Client: The target is Complex 1 protein from the hookworm Necator americanus, possibly one domain of it, and the binder is a 69-residue minibinder.
Target sequence: MNQRQAVIALYRQLYHLGKDYPRGKDWFHPRLKAAFLKHKNETDPEKIEALINRAEFVVKEIEALYTLRKYRAMKSRYYDDKK
Starting binder, the first baseline: SVEEFAAGFPSKEDALEFAEQKLKILREALENGEYPLFDEDGDDEGKGEHEEAIEDAEDLIAALRRMNQ

Structure prediction before any mutation:
């Protein structure tokens, strides 16, 4: 397994997801970059794997948020317009 | 509508599995407080979004289970 390739792929994926973040990309991208730079010199394979797992979870977390915001818009059309 | 949401899936069961997985992810994130975009700055915005998303996920799952096939 190539951990470096996994880290690069996750960074690119998170960068893409951040474009639509509610706080905006100007809030998200600097924090994403800082988080990855914080650990750029980590060499312990076990710690790197844990960081990869955390990043993978964050990807799923953001995708879940986007999915449910979309559903919320679908269901709220009647609720909010009940007048 | 839930039907519109489910239409993006091959079956109701696929839609349910997807929604249940998303709910599990959101509950885990909220319980652990692990949200890298709000963590050390003490920003509560991400926590509120997760709580709202959990409610929406629970509603979605209930609606999917009530769908007639």
């Amino acid at each position: 397994m190539n951990q470096r390739q996994a880290v690069i792929a996750l960074y690119r994926q998170l960068y893409h997801l951040g474009k639509d973040y509610p706080r905006g990309k100007d809030w998200f991208h600097p924090r994403l970059k800082a988080a990855f730079l914080k650990h750029k010199n980590e060499t312990d394979p076990e710690k790197i794997e844990a960081l990869i797992n955390r990043a993978e979870f964050v990807v799923k977390e953001i995708e879940a948020l986007y999915t449910l915001r979309k559903y919320r818009a679908m269901k709220s059309r009647y609720y909010d317009d009940k007048k | 509508s839930v039907e519109e949401f489910a239409a993006g899936f091959p079956s109701k069961e696929d839609a349910l599995e997807f929604a249940e997985q998303k709910l599990k992810i959101l509950r885990e994130a909220l319980e652990n407080g692990e949200y890298p975009l709000f963590d050390e700055d003490g920003d509560d915005e991400g926590k509120g979004e997760h709580e709202e998303a959990i409610e929406d996920a629970e509603d979605l799952i209930a609606a999917l289970r009530r769908m007639n096939q």
All structures here, and all gains, losses and neutral results, are computational estimates, not measurements. The first variant carries two mutations in binder helix 3, H50->L and D56->V. Both swap a polar side chain for a greasy one. What happens?

Consultant: The pair is predicted to leave binding about the same, so the baseline stays. H50 hydrogen-bonds to target E61 and packs on target E61 and L65, while L50 only grazes E61. D56 loses its salt bridge with target R72, but V56 still packs on target L68 and R72 and adds Y71. Binder D59 also loses its hydrogen bond to Y71. Possibly the added greasy contact offsets the lost polar ones.

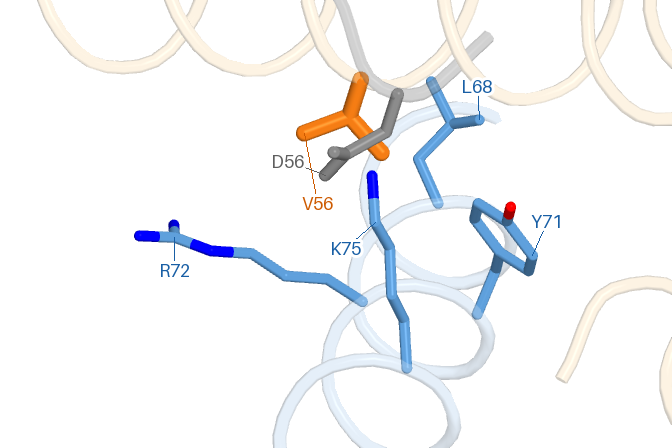
D56->V beside target L68, Y71, R72 and K75, with the old side chain gray, the new one orange and the target's residues blue. Each close-up shows one of several predicted models, with close polar atoms joined by dashes; the text counts only contacts that most of the models share.

Client: Next is a single mutation in helix 3, A53->Q, which puts a long polar side chain where there is a very small one.

Consultant: It is predicted to impair binding, and the baseline is kept. A53 makes only light contact with target L65 and L68. The placement of Q53 is uncertain in the model, so its contacts can't be read. A plausible reason is that a bulky amide is a poor match for two leucines.

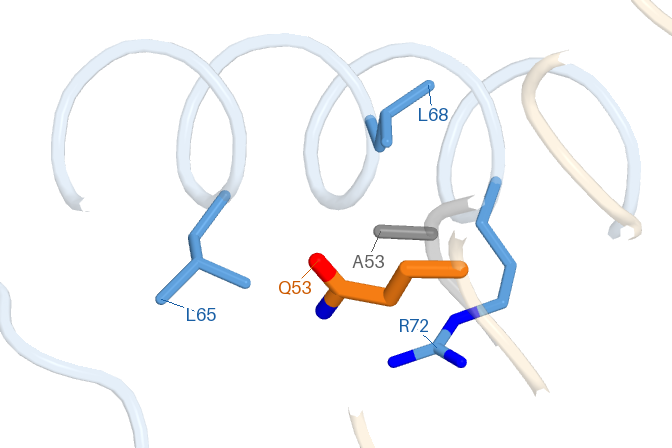
A53->Q, with target L65, L68 and R72.

Client: One helical turn further on, A57->Y replaces another alanine, this time with a large aromatic residue.

Consultant: This mutation, too, is predicted to impair binding, and the baseline doesn't move. A57 packs on target L68. Y57 has no reliably modelled position, so what replaces that contact is unclear. Tyrosine may simply be too large for a place that suits alanine.

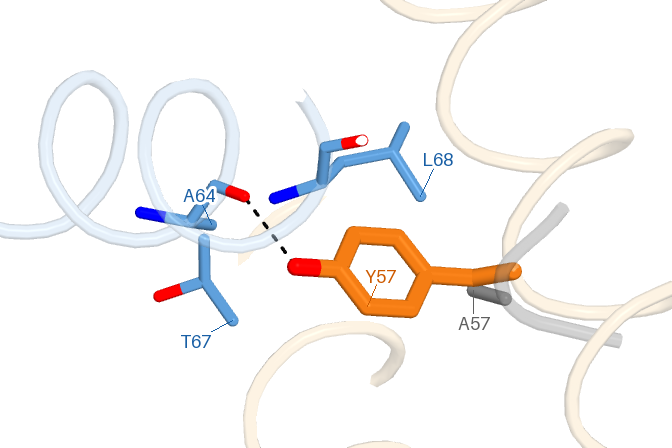
A57->Y, with target A64, T67 and L68.

Client: Now two mutations together: S1->P at the binder's first residue, and E49->L near the start of helix 3.

Consultant: Together they are predicted to improve binding, and the variant becomes the baseline. S1 touches target M74 only lightly, whereas P1 packs on M74, K75 and Y78. E49 makes slight contact with target Y21 and L65, and L49 packs on P22. Both new residues are less polar, which probably suits these neighbors, but the gain can't be divided between them.

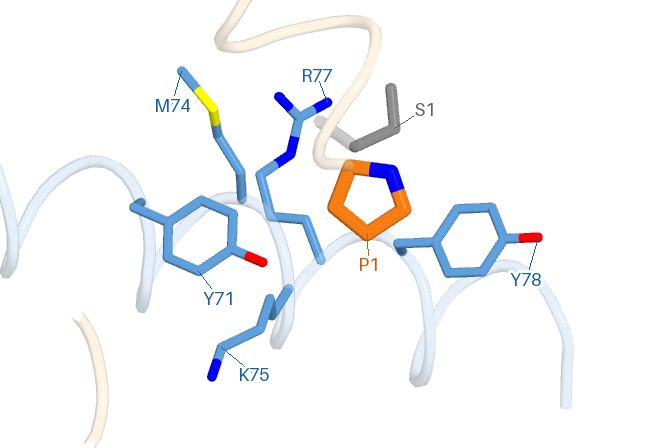
S1->P, with target Y71, M74, K75, R77 and Y78.

Client: On that baseline, D39->V trades a charged loop residue for a small greasy one.

Consultant: Binding is predicted to improve, and V39 is carried forward. The contacts don't explain why: D39 forms a salt bridge with target R31, and V39 has no lasting contact with the target at all. All that can be said is that this salt bridge isn't needed for a better prediction.

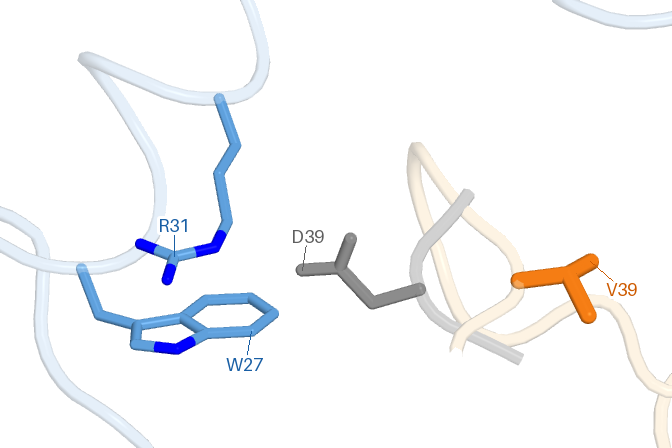
D39->V, with target W27 and R31.

Client: The next variant has four mutations: F18->D in helix 2, E34->S and D41->E in the loop after it, and H50->Y in helix 3.

Consultant: As a set they are predicted to improve binding, and all four enter the baseline. F18 gives up its packing on target T67, which binder K22 takes over. S34 gains a hydrogen bond to target E61, and position 41 has no steady target contact before or after. Y50 keeps the hydrogen bond to E61 that H50 makes, and packs on L65 as well as E61. There are losses too: binder F5 leaves T67 and Y71, and A29 leaves F57. Nothing isolates the mutation responsible, though tyrosine's ability to pair a polar group with an aromatic ring may help at position 50.

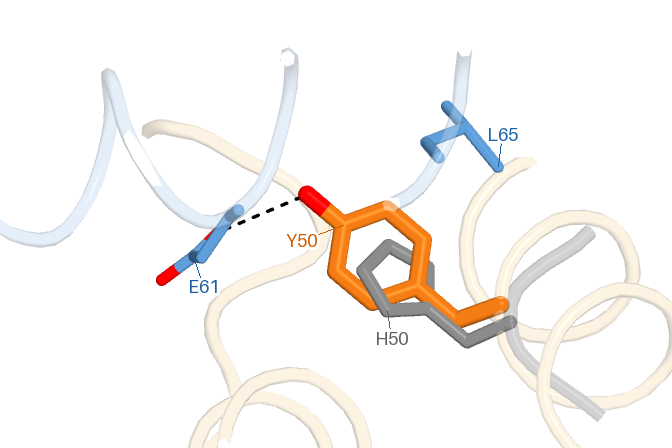
H50->Y, with target E61 and L65.

Client: D43->Y then changes an acidic loop residue just before helix 3 into an aromatic one.

Consultant: It is predicted to impair binding, so D43 stays. D43 forms a salt bridge with target R23, and Y43 makes no lasting contact. Nearby, binder L49 loses its packing on target Y21 and R23, while F5 regains T67. The likely cost is the loss of a negative charge facing an arginine.

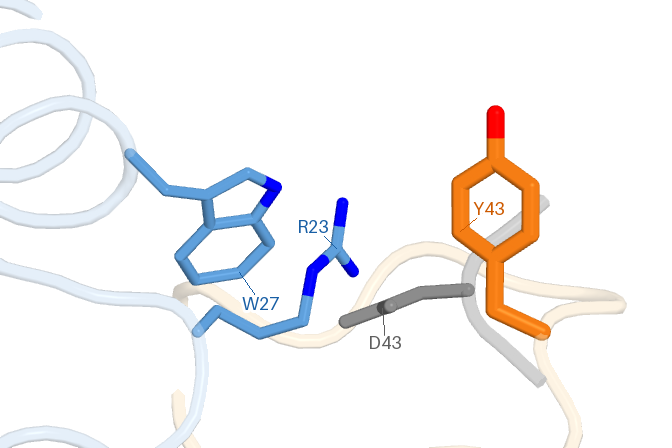
D43->Y, with target R23 and W27.

Client: Position 49 comes up again, with L49->F enlarging the greasy side chain already there.

Consultant: This is predicted to improve binding, and F49 joins the baseline. L49 packs on target Y21, P22 and R23, and F49 keeps P22 and R23. Elsewhere, binder L26 gains packing on target L65 and L68, and F38 gains F28, while E52 loses its salt bridge with R72. A broad aromatic ring probably suits the proline and arginine here.

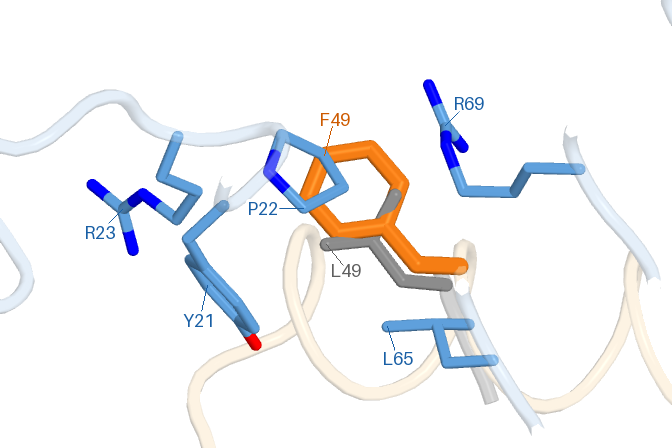
L49->F, with target Y21, P22, R23, L65 and R69.

Client: Two neighbors in the loop between helices 2 and 3 change next: L37->E and F38->M, one adding charge and the other removing an aromatic ring.

Consultant: The pair is predicted to impair binding by a large margin, and the baseline stands. The backbone of L37 hydrogen-bonds to target R54 and E61, and its side chain packs on R54 and F57. E37 has only a salt bridge with R54. F38 packs on target F28, R31, L32, A35 and V58, of which M38 keeps F28 and L32. Contacts made by binder P1, Y35 and P36 are lost as well. The new salt bridge apparently doesn't repay the lost nonpolar contact, but this variant can't say which mutation costs more.

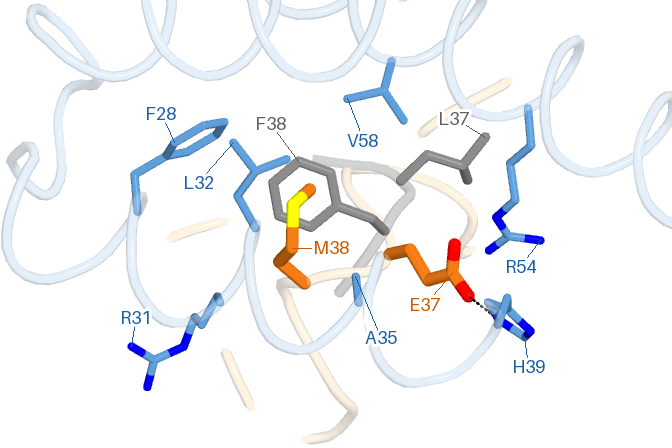
F38->M and L37->E, with target F28, R31, L32, A35, H39, R54 and V58.

Client: What about position 38 alone, with F38->L?

Consultant: It is predicted to impair binding, and F38 remains. L38 shifts to pack on target Y21, F28 and I62, giving up R31, L32, A35 and V58. Binder P36 loses its packing on Y21 and W27, and the backbone of Y35 its hydrogen bond to Y21. Leucine is still greasy, so the smaller size and missing ring are the likelier problem.

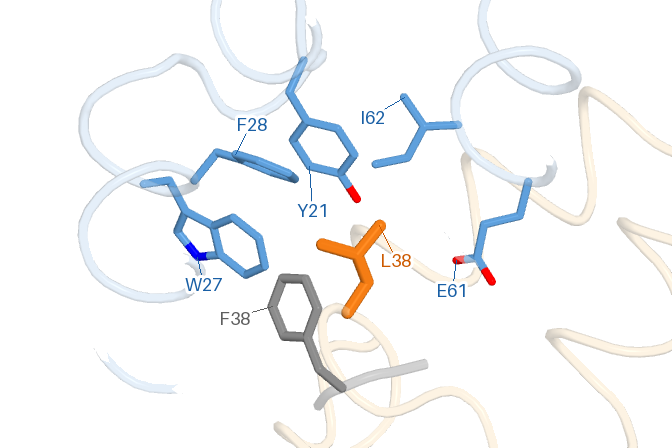
F38->L, with target Y21, W27, F28, E61 and I62, the old binder laid onto the new pose.

Client: And position 37 alone, with L37->E?

Consultant: Binding is again predicted to be impaired, and L37 stays. E37 packs on target R54 and forms a salt bridge with it, but the backbone hydrogen bonds to R54 and E61 and the packing on F57 disappear. Binder E40 also loses its salt bridge with target K38. A charged group is probably a poor stand-in for leucine beside F57.

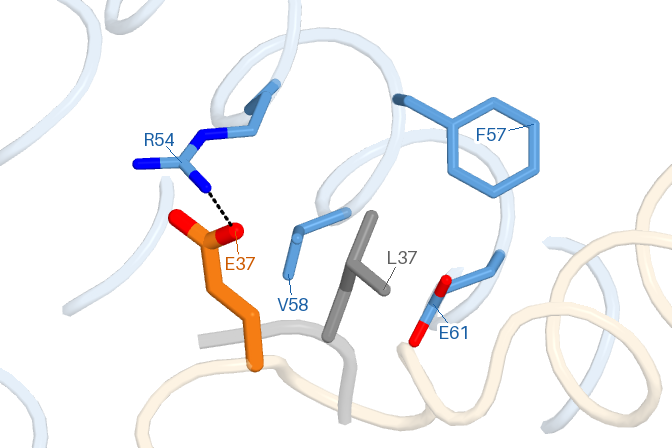
L37->E, with target R54, F57, V58 and E61.

Client: F38->L returns with a partner two residues along, E40->Q, which removes a negative charge.

Consultant: The combination is predicted to impair binding, and the baseline holds. L38 now has only slight contact with target Y21, although binder L37 picks up packing on F28 and R31. E40 forms a salt bridge with target K38 that Q40, being uncharged, can't make. Since F38->L is unfavorable by itself, the share due to E40->Q stays unknown.

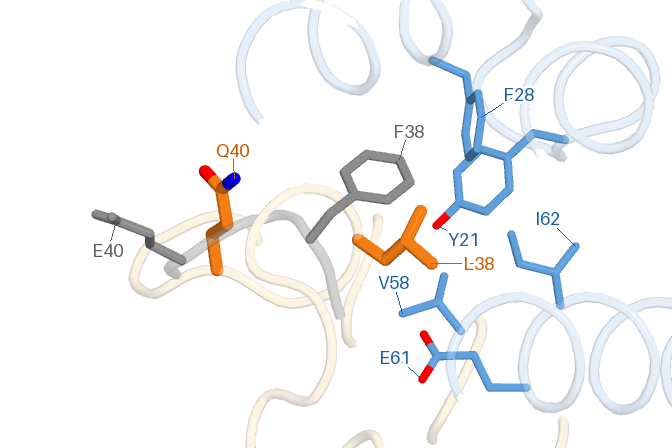
F38->L and E40->Q, with target Y21, F28, V58, E61 and I62, the old binder laid onto the new pose.

Client: Here F38->L is paired with P36->S, a small polar residue in place of the loop's proline.

Consultant: This pair is also predicted to impair binding, so both original residues stay. P36 packs on target Y21, W27 and I62, and S36 has no steady contact. L38 keeps F28, R31 and L32 but loses A35 and V58. Serine probably offers too little nonpolar surface for P36's neighbors, though its share of the loss isn't separated from that of L38.

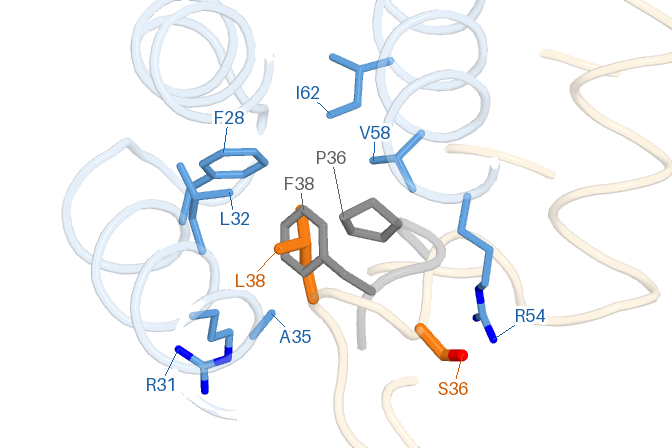
F38->L and P36->S, with target F28, R31, L32, A35, R54, V58 and I62.

Client: Back in helix 3, D56->W and L60->I come together, a large aromatic for an acid and a reshaped greasy residue.

Consultant: They are predicted to impair binding by a large margin, and the baseline is unchanged. D56 forms salt bridges with target R72 and K75. W56 touches more residues, packing on L68, Y71, R72 and K75, but has no charge to offer those two basic side chains, which may be the cost. I60 packs on Y71 just as L60 does. The two mutations aren't tested apart.

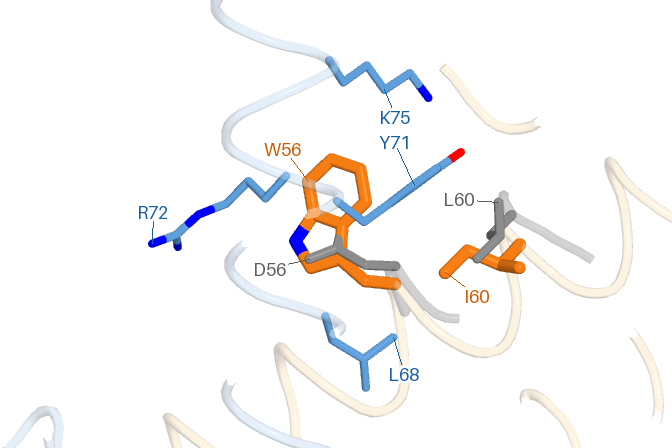
D56->W and L60->I, with target L68, Y71, R72 and K75.

Client: E52->Q, also in helix 3, keeps the side chain's size and removes its charge.

Consultant: It is predicted to impair binding, and E52 is retained. This happens even though E52 only brushes target R69 and R72 while Q52 packs on R72. The missing negative charge near two arginines is a reasonable explanation. Some contacts of binder L26, Y35 and F38 are lost as well.

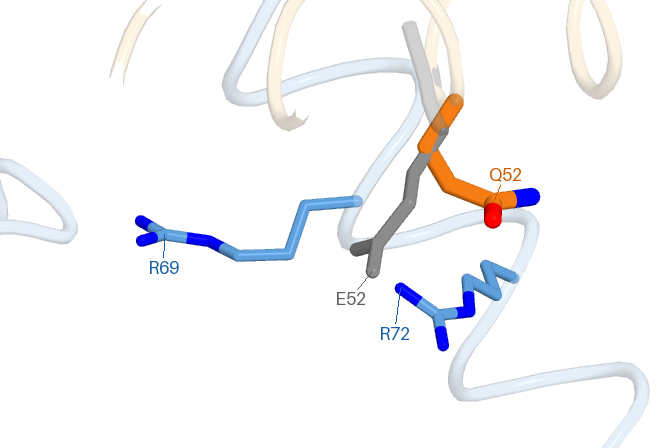
E52->Q, with target R69 and R72.

Client: Two more together: E28->K reverses a charge in helix 2, and L60->Y puts an aromatic residue in helix 3.

Consultant: The pair is predicted to improve binding, and it becomes the baseline. E28 barely meets target F57, and K28 packs on it. L60 packs on target Y71, and Y60 covers both L68 and Y71. Binder F5 gains K70, Y71 and M74, while P1 loses M74 and K75, and D56 its salt bridge with K75. Tyrosine's larger ring may account for the wider contact at position 60, but the credit can't be split.

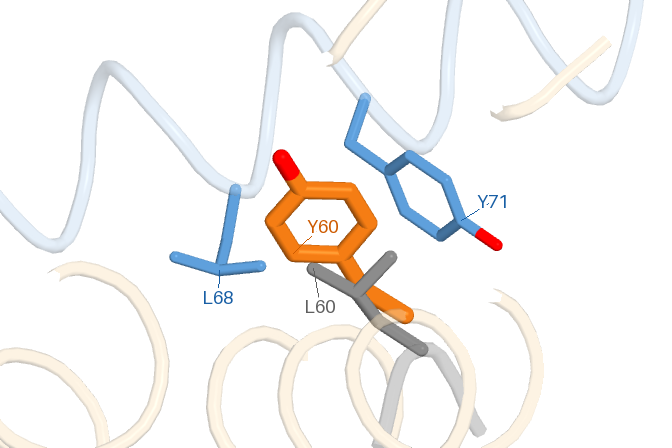
L60->Y, with target L68 and Y71.

Client: In helix 1, F5->L swaps an aromatic residue for a smaller greasy one.

Consultant: Binding is predicted to be impaired, and F5 stays. F5 packs on target T67, K70, Y71 and M74, and L5 reaches only K70 and Y71. The smaller side chain probably covers too little of this surface.

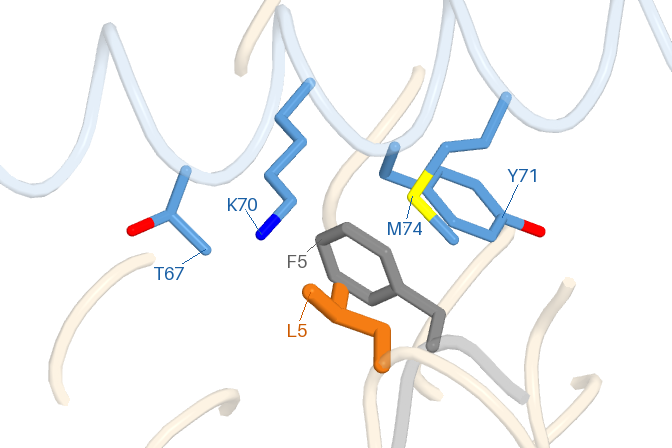
F5->L, with target T67, K70, Y71 and M74.

Client: And P36->I, which keeps position 36 greasy but removes the proline?

Consultant: It is predicted to impair binding by a large margin, and P36 is kept. P36 packs on target Y21, W27, V58, E61 and I62, and I36 holds none of them. Binder L37 loses its backbone hydrogen bond to E61, and Y60 its packing on L68. Isoleucine is greasy too, so proline's rigidity may be what matters.

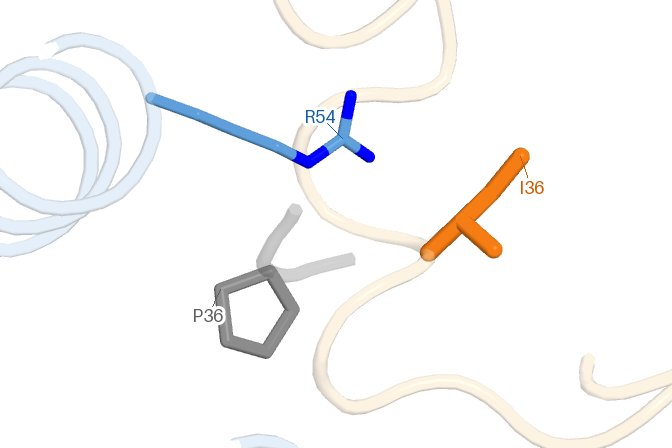
P36->I, with target R54, the old binder laid onto the new pose.

Client: Which design comes out best overall?

Consultant: The best is the variant that added K28 and Y60, predicted to bind far better than the starting design.
Best design: PVEEFAAGFPSKEDALEDAEQKLKILRKALENGSYPLFVEEGDDEGKGFYEEAIEDAEDYIAALRRMNQ

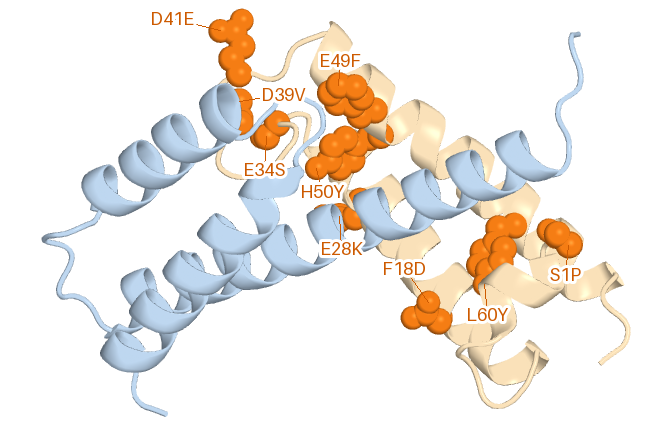
The whole final complex, target pale blue and binder pale orange, with the side chains that differ from the start as orange spheres.

Client: What does this target want from a binder?

Consultant: The predictions favor a greasy, closely fitted loop at binder positions 36 to 38. Proline is best at 36, where isoleucine does badly and serine fails alongside F38->L. Leucine is preferred to glutamate at 37, and phenylalanine to leucine at 38, against target F28, R31, L32, A35 and V58.

Aromatic residues also suit position 5, against T67, K70, Y71 and M74, and position 49, against P22 and R23. Tyrosine at 50 and 60 appears only in improved combinations, so its value there is likely but not isolated.

Acids are worth keeping where they face the target's basic residues: D43 near R23, and E52 near R69 and R72. D56 is less certain, because valine there, paired with H50->L, is neutral, while tryptophan, paired with L60->I, does badly. Not every salt bridge matters, since replacing D39 improves the prediction.

What to avoid is bulk at the small helix 3 positions, 53 and 57, where alanine beats glutamine and tyrosine respectively, and charge at position 37. A new contact isn't enough by itself: E37, W56 and Q52 all gain some, in variants predicted to bind worse.